Mutating a minibinder against a B30.2/SPRY domain-containing protein

The target was a B30.2/SPRY domain-containing protein from Streblomastix strix.

Target sequence: MNYSTIVPLTGSVDVNGDTYTKTARSRTTILIDPIIKSGIYKFEILQLVQIHGVGIADESTVYGRGEGPEDGEEKKIVYQWQTGPMSNVRGGWVTGNKSFDSCSRIAVEVNMDSKPRTVTFFYDDVEQPNYCINIPAAIRFWVYIYYETSSFRITKLQKLSKPTAKHGYNSCAWEYGQKWYQKQAY

Starting binder sequence: RGSNAPFTPADREQAERLARRILDASDPGRWQAPVASDDDSRLARRFIREYPDRMFELGREQRAAR

Co-folded model of the target and the binder:
Amino acid sequence: MNYSTIVPLTGSVDVNGDTYTKTARSRTTILIDPIIKSGIYKFEILQLVQIHGVGIADESTVYGRGEGPEDGEEKKIVYQWQTGPMSNVRGGWVTGNKSFDSCSRIAVEVNMDSKPRTVTFFYDDVEQPNYCINIPAAIRFWVYIYYETSSFRITKLQKLSKPTAKHGYNSCAWEYGQKWYQKQAY
Amino acid sequence: RGSNAPFTPADREQAERLARRILDASDPGRWQAPVASDDDSRLARRFIREYPDRMFELGREQRAAR
């Protein structure tokens, strides 16, 4: 598993191998290298103690001290809050994805080869109904943590030969860059 | 990372009690600190750092027991 992390300065995150633990309360968004421009990739973590969200950001996005995923200049992002809602750069959110219970396996799968490009969320290996299409052409994964003791372990950053996302009858596609309101859940 | 942690038996027992309290206090959407003191926070973080698989197992056990 080849990855590296960009942890914002100030040392509020303890890193031990693949395990990340927050050491003080502050908004902290950790980007995962490398940038993904093609292929199908699955990023997987174990949530050990409540995290706040997971997502993707375009290649130009950076995070500094004390920044949550939307803080500062408008960020080119798509993410799911640990409470369930999925959001993108234009604000608003959609509900229907399952909240992340403690000690759950959380995964984010991008398909950069499909038309349109997609990002899909998984909870304990179950594909979530809301996913985003027309995502930026070059992205990084990220994890957002806030509370002291909040922690996760990275278990996978894997290129896939085929998508595991099905996007079946019960899935709903949401277009990146549009303002999302809970208008249609199907 | 080995199963032979440097914890004393008493520290290990306290760390697991703290882990269970943290897991009980964790809910989607809550923004609370999960432990009450600096010493407790330090012990809990050490446990998570050294035994992440056991932390995950405790959480899964706790969910199954509900």

Every structure and binding outcome here came from a model, and none was measured.

1. We begin with p.Arg49Tyr, a change that was predicted to hurt binding. In the starting design, Arg49 on the binder's second helix formed a salt bridge with target Asp14 and lay against target Asn16, with which it shared a backbone hydrogen bond. With tyrosine there, the binder could not be placed on the target with confidence. A bulky, rigid ring probably suited this polar patch poorly. The starting design remained the running best.

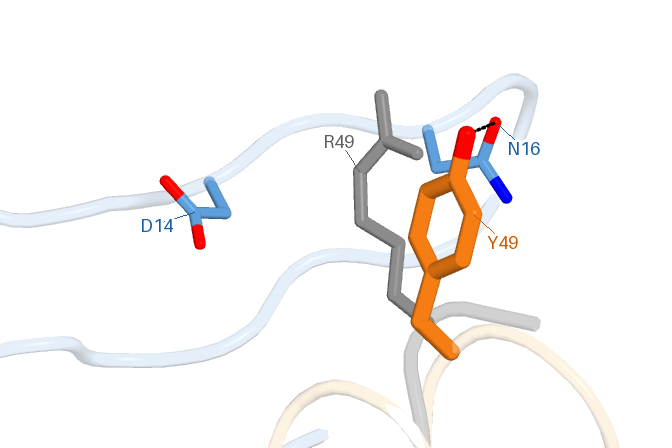
The p.Arg49Tyr mutation beside target Asp14 and Asn16, with the old side chain in gray, the new one in orange and target residues in blue. In every panel, a dashed line is a polar contact in that particular model; a bond that most other predictions lack is treated as absent in the text.

2. Put simply, p.Phe56Ser was expected to make this binder stick to the target less tightly. Phe56, on the binder's third helix, had rested against target Leu46, Leu48, Cys103 and Ser104, and the serine variant gave no reliable complex. A small polar side chain presumably could not cover that largely hydrophobic surface as the ring had, so phenylalanine stayed.

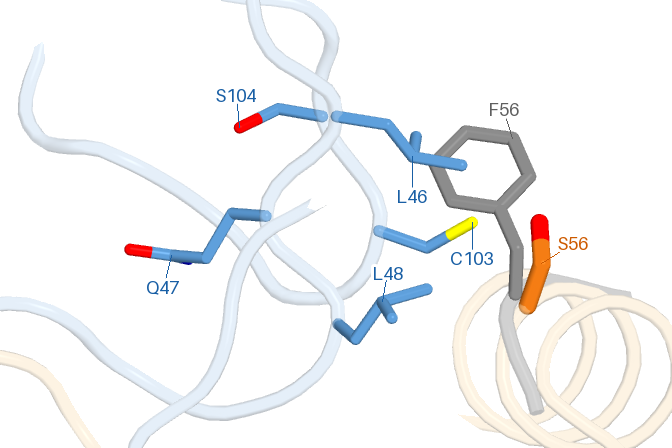
The p.Phe56Ser mutation, with target Leu46, Leu48, Cys103 and Ser104.

3. When p.Arg49Gln was applied, modelled binding to the target persisted essentially unchanged. Glutamine gave up the salt bridge but hydrogen-bonded to the backbone of target Asp14 and to target Thr21, and it kept the backbone hydrogen bond with target Asn16. Elsewhere, binder Pro28 gained contact with target Asp101. Set beside the tyrosine result, this suggested that a flexible polar side chain mattered more here than charge. The running best kept its arginine.

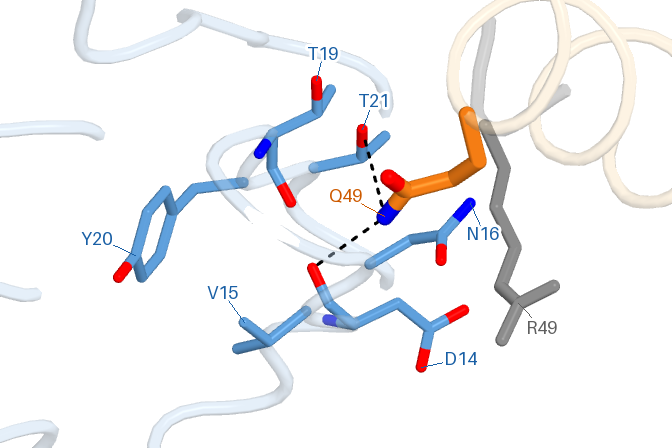
The p.Arg49Gln mutation, with target Asp14, Asn16 and Thr21.

4. In the p.Gly59Asn variant, the binder's predicted hold on the target was weaker. Gly59, on the binder's third helix, had only grazed target Cys103, and with asparagine the binder's position became uncertain. There may have been too little room for a polar side chain of that size. The mutation was dropped.

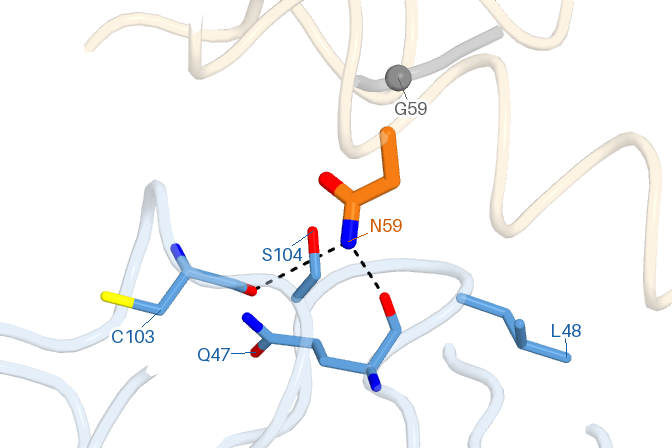
The p.Gly59Asn mutation, with target Leu48, Cys103 and Ser104.

5. Under p.Arg1Gln, the computed affinity of this binder did not move appreciably. Neither residue, at the very start of the binder's opening loop, made lasting contact with the target, which probably explained the indifference. The starting design was still the running best.

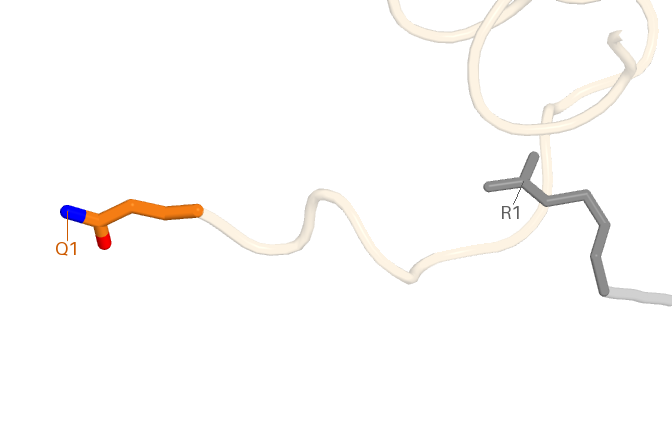
The p.Arg1Gln mutation, with no target residue near enough to be drawn.

6. The combined p.Arg45Lys, p.Pro52Lys and p.Arg60Ala change hurt predicted binding. On the binder's second helix, Arg45 had lain across target Thr21, Thr23 and Thr149 and formed a salt bridge with target Glu148. On its third helix, Pro52 had leaned on target Arg153, while binder Arg60 had paired with target Asp124 and hydrogen-bonded to the backbone of target Cys103. No trustworthy complex emerged. Lost arginine contacts or a lysine next to target Arg153 could have been responsible, but their effects could not be separated, and none of the mutations was kept.

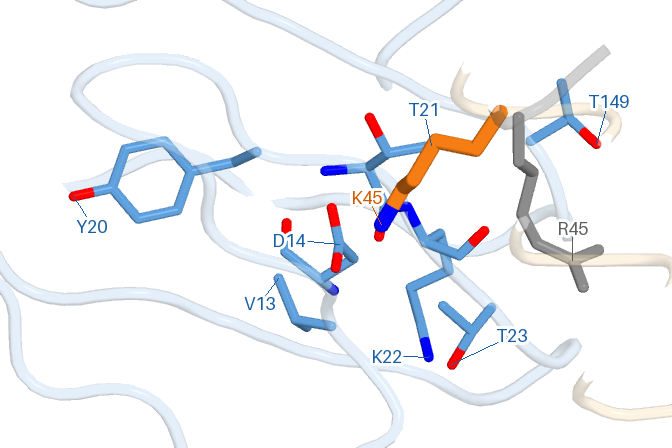
The p.Arg45Lys mutation, with target Thr21, Thr23 and Thr149.

7. Put simply, p.Arg45Asn made this binder stick to the target less tightly in the model, which found no convincing way to seat it. Asparagine is short and polar, so it probably replaced neither the arginine's packing on the target threonines nor its salt bridge to target Glu148. The running best stayed as it was.

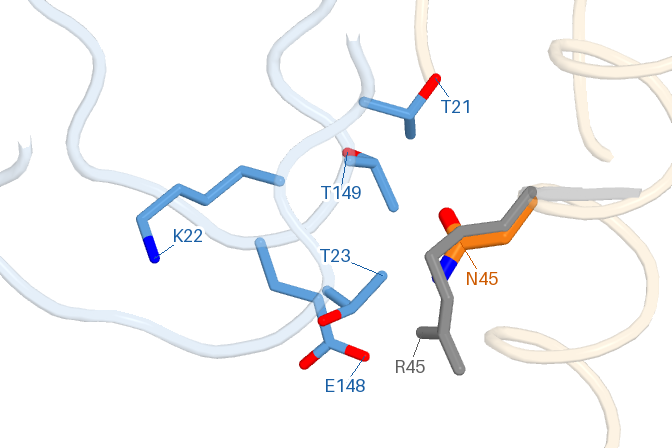
The p.Arg45Asn mutation, with target Thr21, Thr23, Glu148 and Thr149.

8. When p.Ala44Leu was applied, contact with the target was predicted to strengthen. Ala44, on the binder's second helix, had made no consistent contact, whereas leucine reached target Thr149. Threonine offers a methyl group as well as a hydroxyl, and the longer side chain plausibly buried some of that nonpolar surface. This variant became the running best.

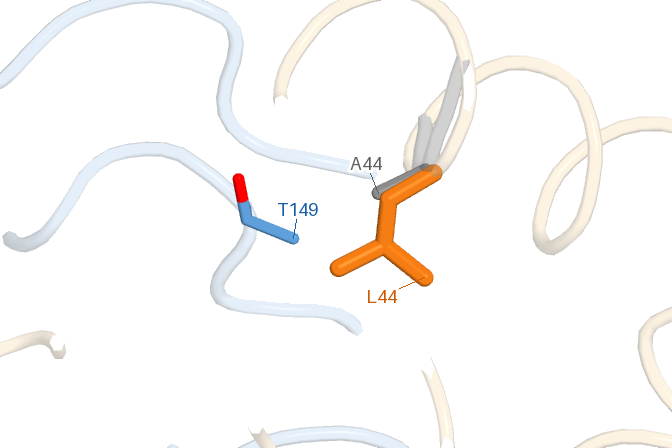
The p.Ala44Leu mutation, with target Thr149.

9. In the variant adding p.Gly2Ser, p.Gly59Ala and p.Arg60Leu, the binder's modelled hold on the target was much stronger. Binder position 2, in the opening loop, had no lasting contact before or after. Binder Ala59 brushed target Leu46 and Leu48 as well as Cys103. Binder Leu60 gave up the arginine's bonds to target Cys103 and Asp124 and only skimmed target Leu46. The whole binder also shifted: its Leu23 met target Leu48, and its Ala25 and Arg30 gained backbone hydrogen bonds with target Ser102 and Gln82, respectively. Meanwhile, binder Ile22 left target Thr149, binder Trp31 left target Tyr147, and binder Arg45 lost its salt bridge to target Glu148. The gain may have come from this reseating, or from alanine steadying the helix, but no single mutation could be credited. All three entered the running best.

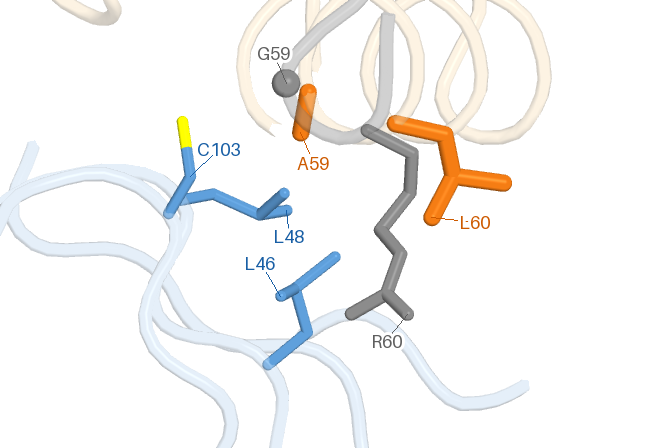
The p.Arg60Leu and p.Gly59Ala mutations, with target Leu46, Leu48 and Cys103.

10. Under p.Leu23Arg, p.Asp27Pro and p.Arg45Glu, the predicted affinity of this binder moved sharply downward. Leu23, on the binder's first helix, had nestled against target Leu48 and Cys103, and Asp27, in the following loop, had lightly touched target Gln50. Binder Arg45 had covered target Thr21, Thr23 and Thr149, hydrogen-bonding to the last. The variant had no dependable bound structure. A charge on a hydrophobic patch, a constrained loop and an acid near target Glu148 were all possible causes. The set was discarded.

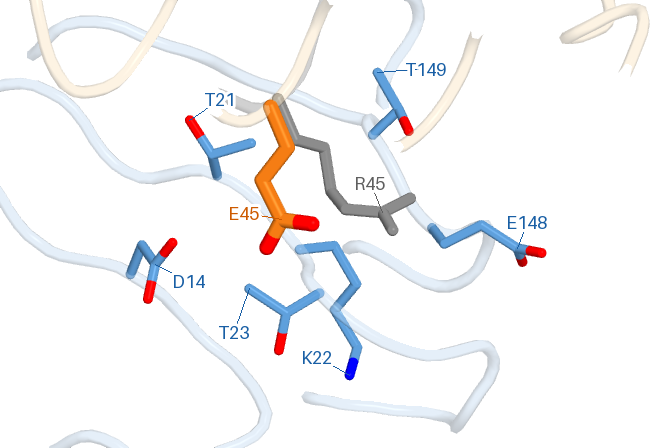
The p.Arg45Glu mutation, with target Thr21, Thr23, Glu148 and Thr149.

11. The p.Arg45Ile change helped binding in the model. Isoleucine lost the arginine's hydrogen bond to target Thr149 but still packed against target Thr23 and Thr149, while binder Ile48 took over the contact with target Thr21. The hydrogen bonds from binder Ala25 to target Ser102 and from binder Ser41 to target Thr149 also disappeared. Nonpolar packing seemed to be what this site rewarded, which fitted the earlier asparagine result, although that was obtained before the binder shifted. This variant became the running best.

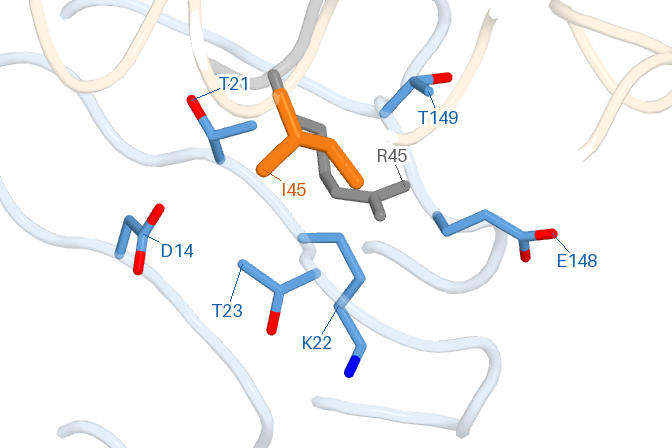
The p.Arg45Ile mutation, with target Thr21, Thr23, Glu148 and Thr149.

12. Put simply, p.Pro34Glu was predicted to make this binder stick to the target far less tightly. Pro34, in the loop between the binder's first and second helices, had sat against target Val49 and Tyr147, and the glutamate variant could not be positioned reliably. A flexible, charged residue may have cost this particular loop both its shape and its nonpolar contact. Proline was retained.

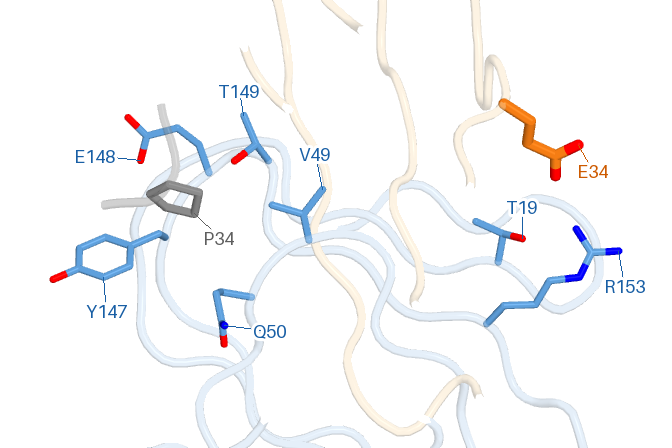
The p.Pro34Glu mutation, with target Val49, Tyr147 and Glu148.

13. When p.Ala19Ile, p.Gln32Tyr and p.Pro34Glu were applied together, contact with the target was expected to weaken greatly. Ala19, on the binder's first helix, had made no persistent contact, and Gln32, in its loop, had only grazed target Tyr147. Again no credible complex emerged. Losing the proline's packing on target Val49 and Tyr147 could have been enough, given the previous variant, and the other mutations did not make up for it. The running best was unchanged.

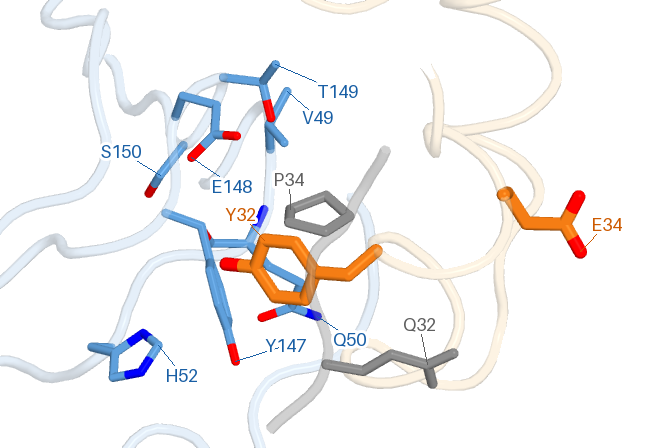
The p.Pro34Glu and p.Gln32Tyr mutations, with target Val49, Tyr147 and Thr149.

14. In the p.Asp27Arg, p.Gln32Tyr and p.Pro34Glu variant, the binder's computed hold on the target was about the same. Binder Arg27 brushed target Gln50, as the aspartate had. Binder Tyr32 settled against target Thr149, and binder Glu34 packed against and hydrogen-bonded to target Tyr147. Other loop contacts changed too: binder Ser26 engaged target Gln50 and Ser102, and binder Pro28 met target Ser99, while binder Trp31 left target Trp81 and Thr83, and binder Val35 left target Thr149. Glutamate was thus tolerated in this company, perhaps because the loop rearranged, though the arginine's faint contact did not explain why. The variant was not carried forward.

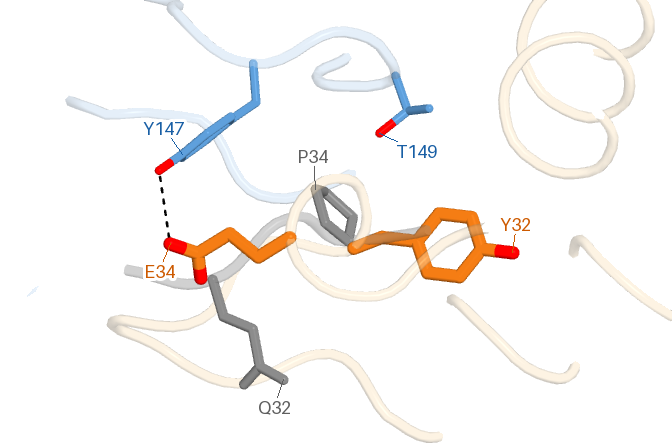
The p.Pro34Glu and p.Gln32Tyr mutations, with target Tyr147 and Thr149.

15. Under p.Leu44Lys, the modelled affinity of this binder moved steeply downward. Binder Leu44 had pressed against target Thr149, and with lysine no well-defined complex was found. Since leucine had also outdone alanine, the position appeared to favor nonpolar bulk, and partly burying a charge there was probably costly. Leucine stayed.

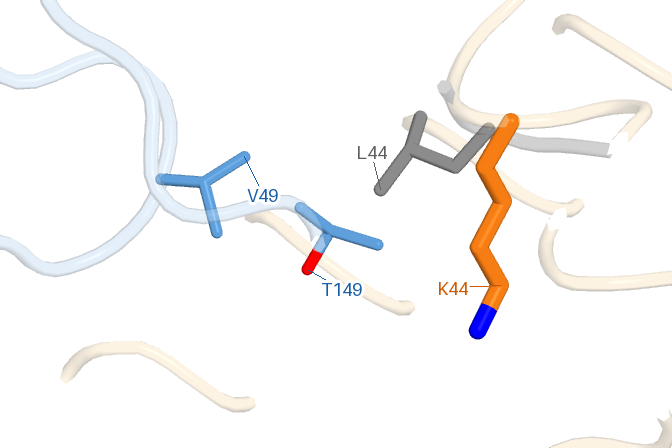
The p.Leu44Lys mutation, with target Val49 and Thr149.

The overall best was variant 11, which carried p.Gly2Ser, p.Ala44Leu, p.Arg45Ile, p.Gly59Ala and p.Arg60Leu. It was predicted to bind far better than the starting design, and its interface was modelled with confidence.

Final binder sequence: RSSNAPFTPADREQAERLARRILDASDPGRWQAPVASDDDSRLLIRFIREYPDRMFELALEQRAAR

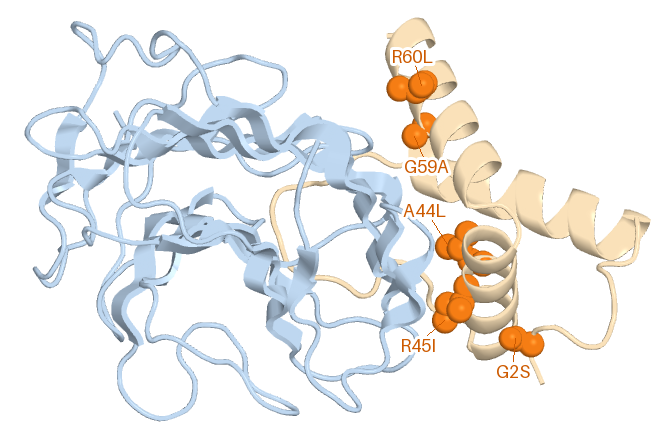
The whole final complex, with the target in pale blue, the binder in pale orange and the side chains that differ from the start as orange spheres.

So what did this target want from a binder? On the second helix, the predictions favored aliphatic side chains facing the target's threonines: binder Leu44 on target Thr149, binder Ile45 on target Thr23 and Thr149, and binder Ile48, itself never mutated, on target Thr21. At binder position 49, they favored a flexible hydrogen-bonding residue, arginine or glutamine, facing target Asp14 and Asn16.

Around target Leu46, Leu48 and Cys103, the predictions favored hydrophobic cover, supplied by binder Phe56, Leu23 and Met55, with Ala59 and Leu60 at the margin. Of these, only position 56 and position 59 were mutated alone, and the alanine and leucine arrived as part of a group. In the loop, binder Pro34 was the safer choice against target Val49 and Tyr147. Other parts of the modelled interface went untested, including binder Trp31 against target His52, Trp81, Gln82 and Thr83, and the salt bridges from binder Asp53 to target Arg153 and from binder Arg63 to target Asp124.

The predictions argued against lysine at binder position 44, asparagine at 45 or 59, tyrosine at 49, serine at 56, and glutamate at 34 unless other loop changes compensated. Overall, they favored nonpolar packing on the target's threonine and leucine patches, with flexible polar side chains where it offered charged or hydrogen-bonding partners.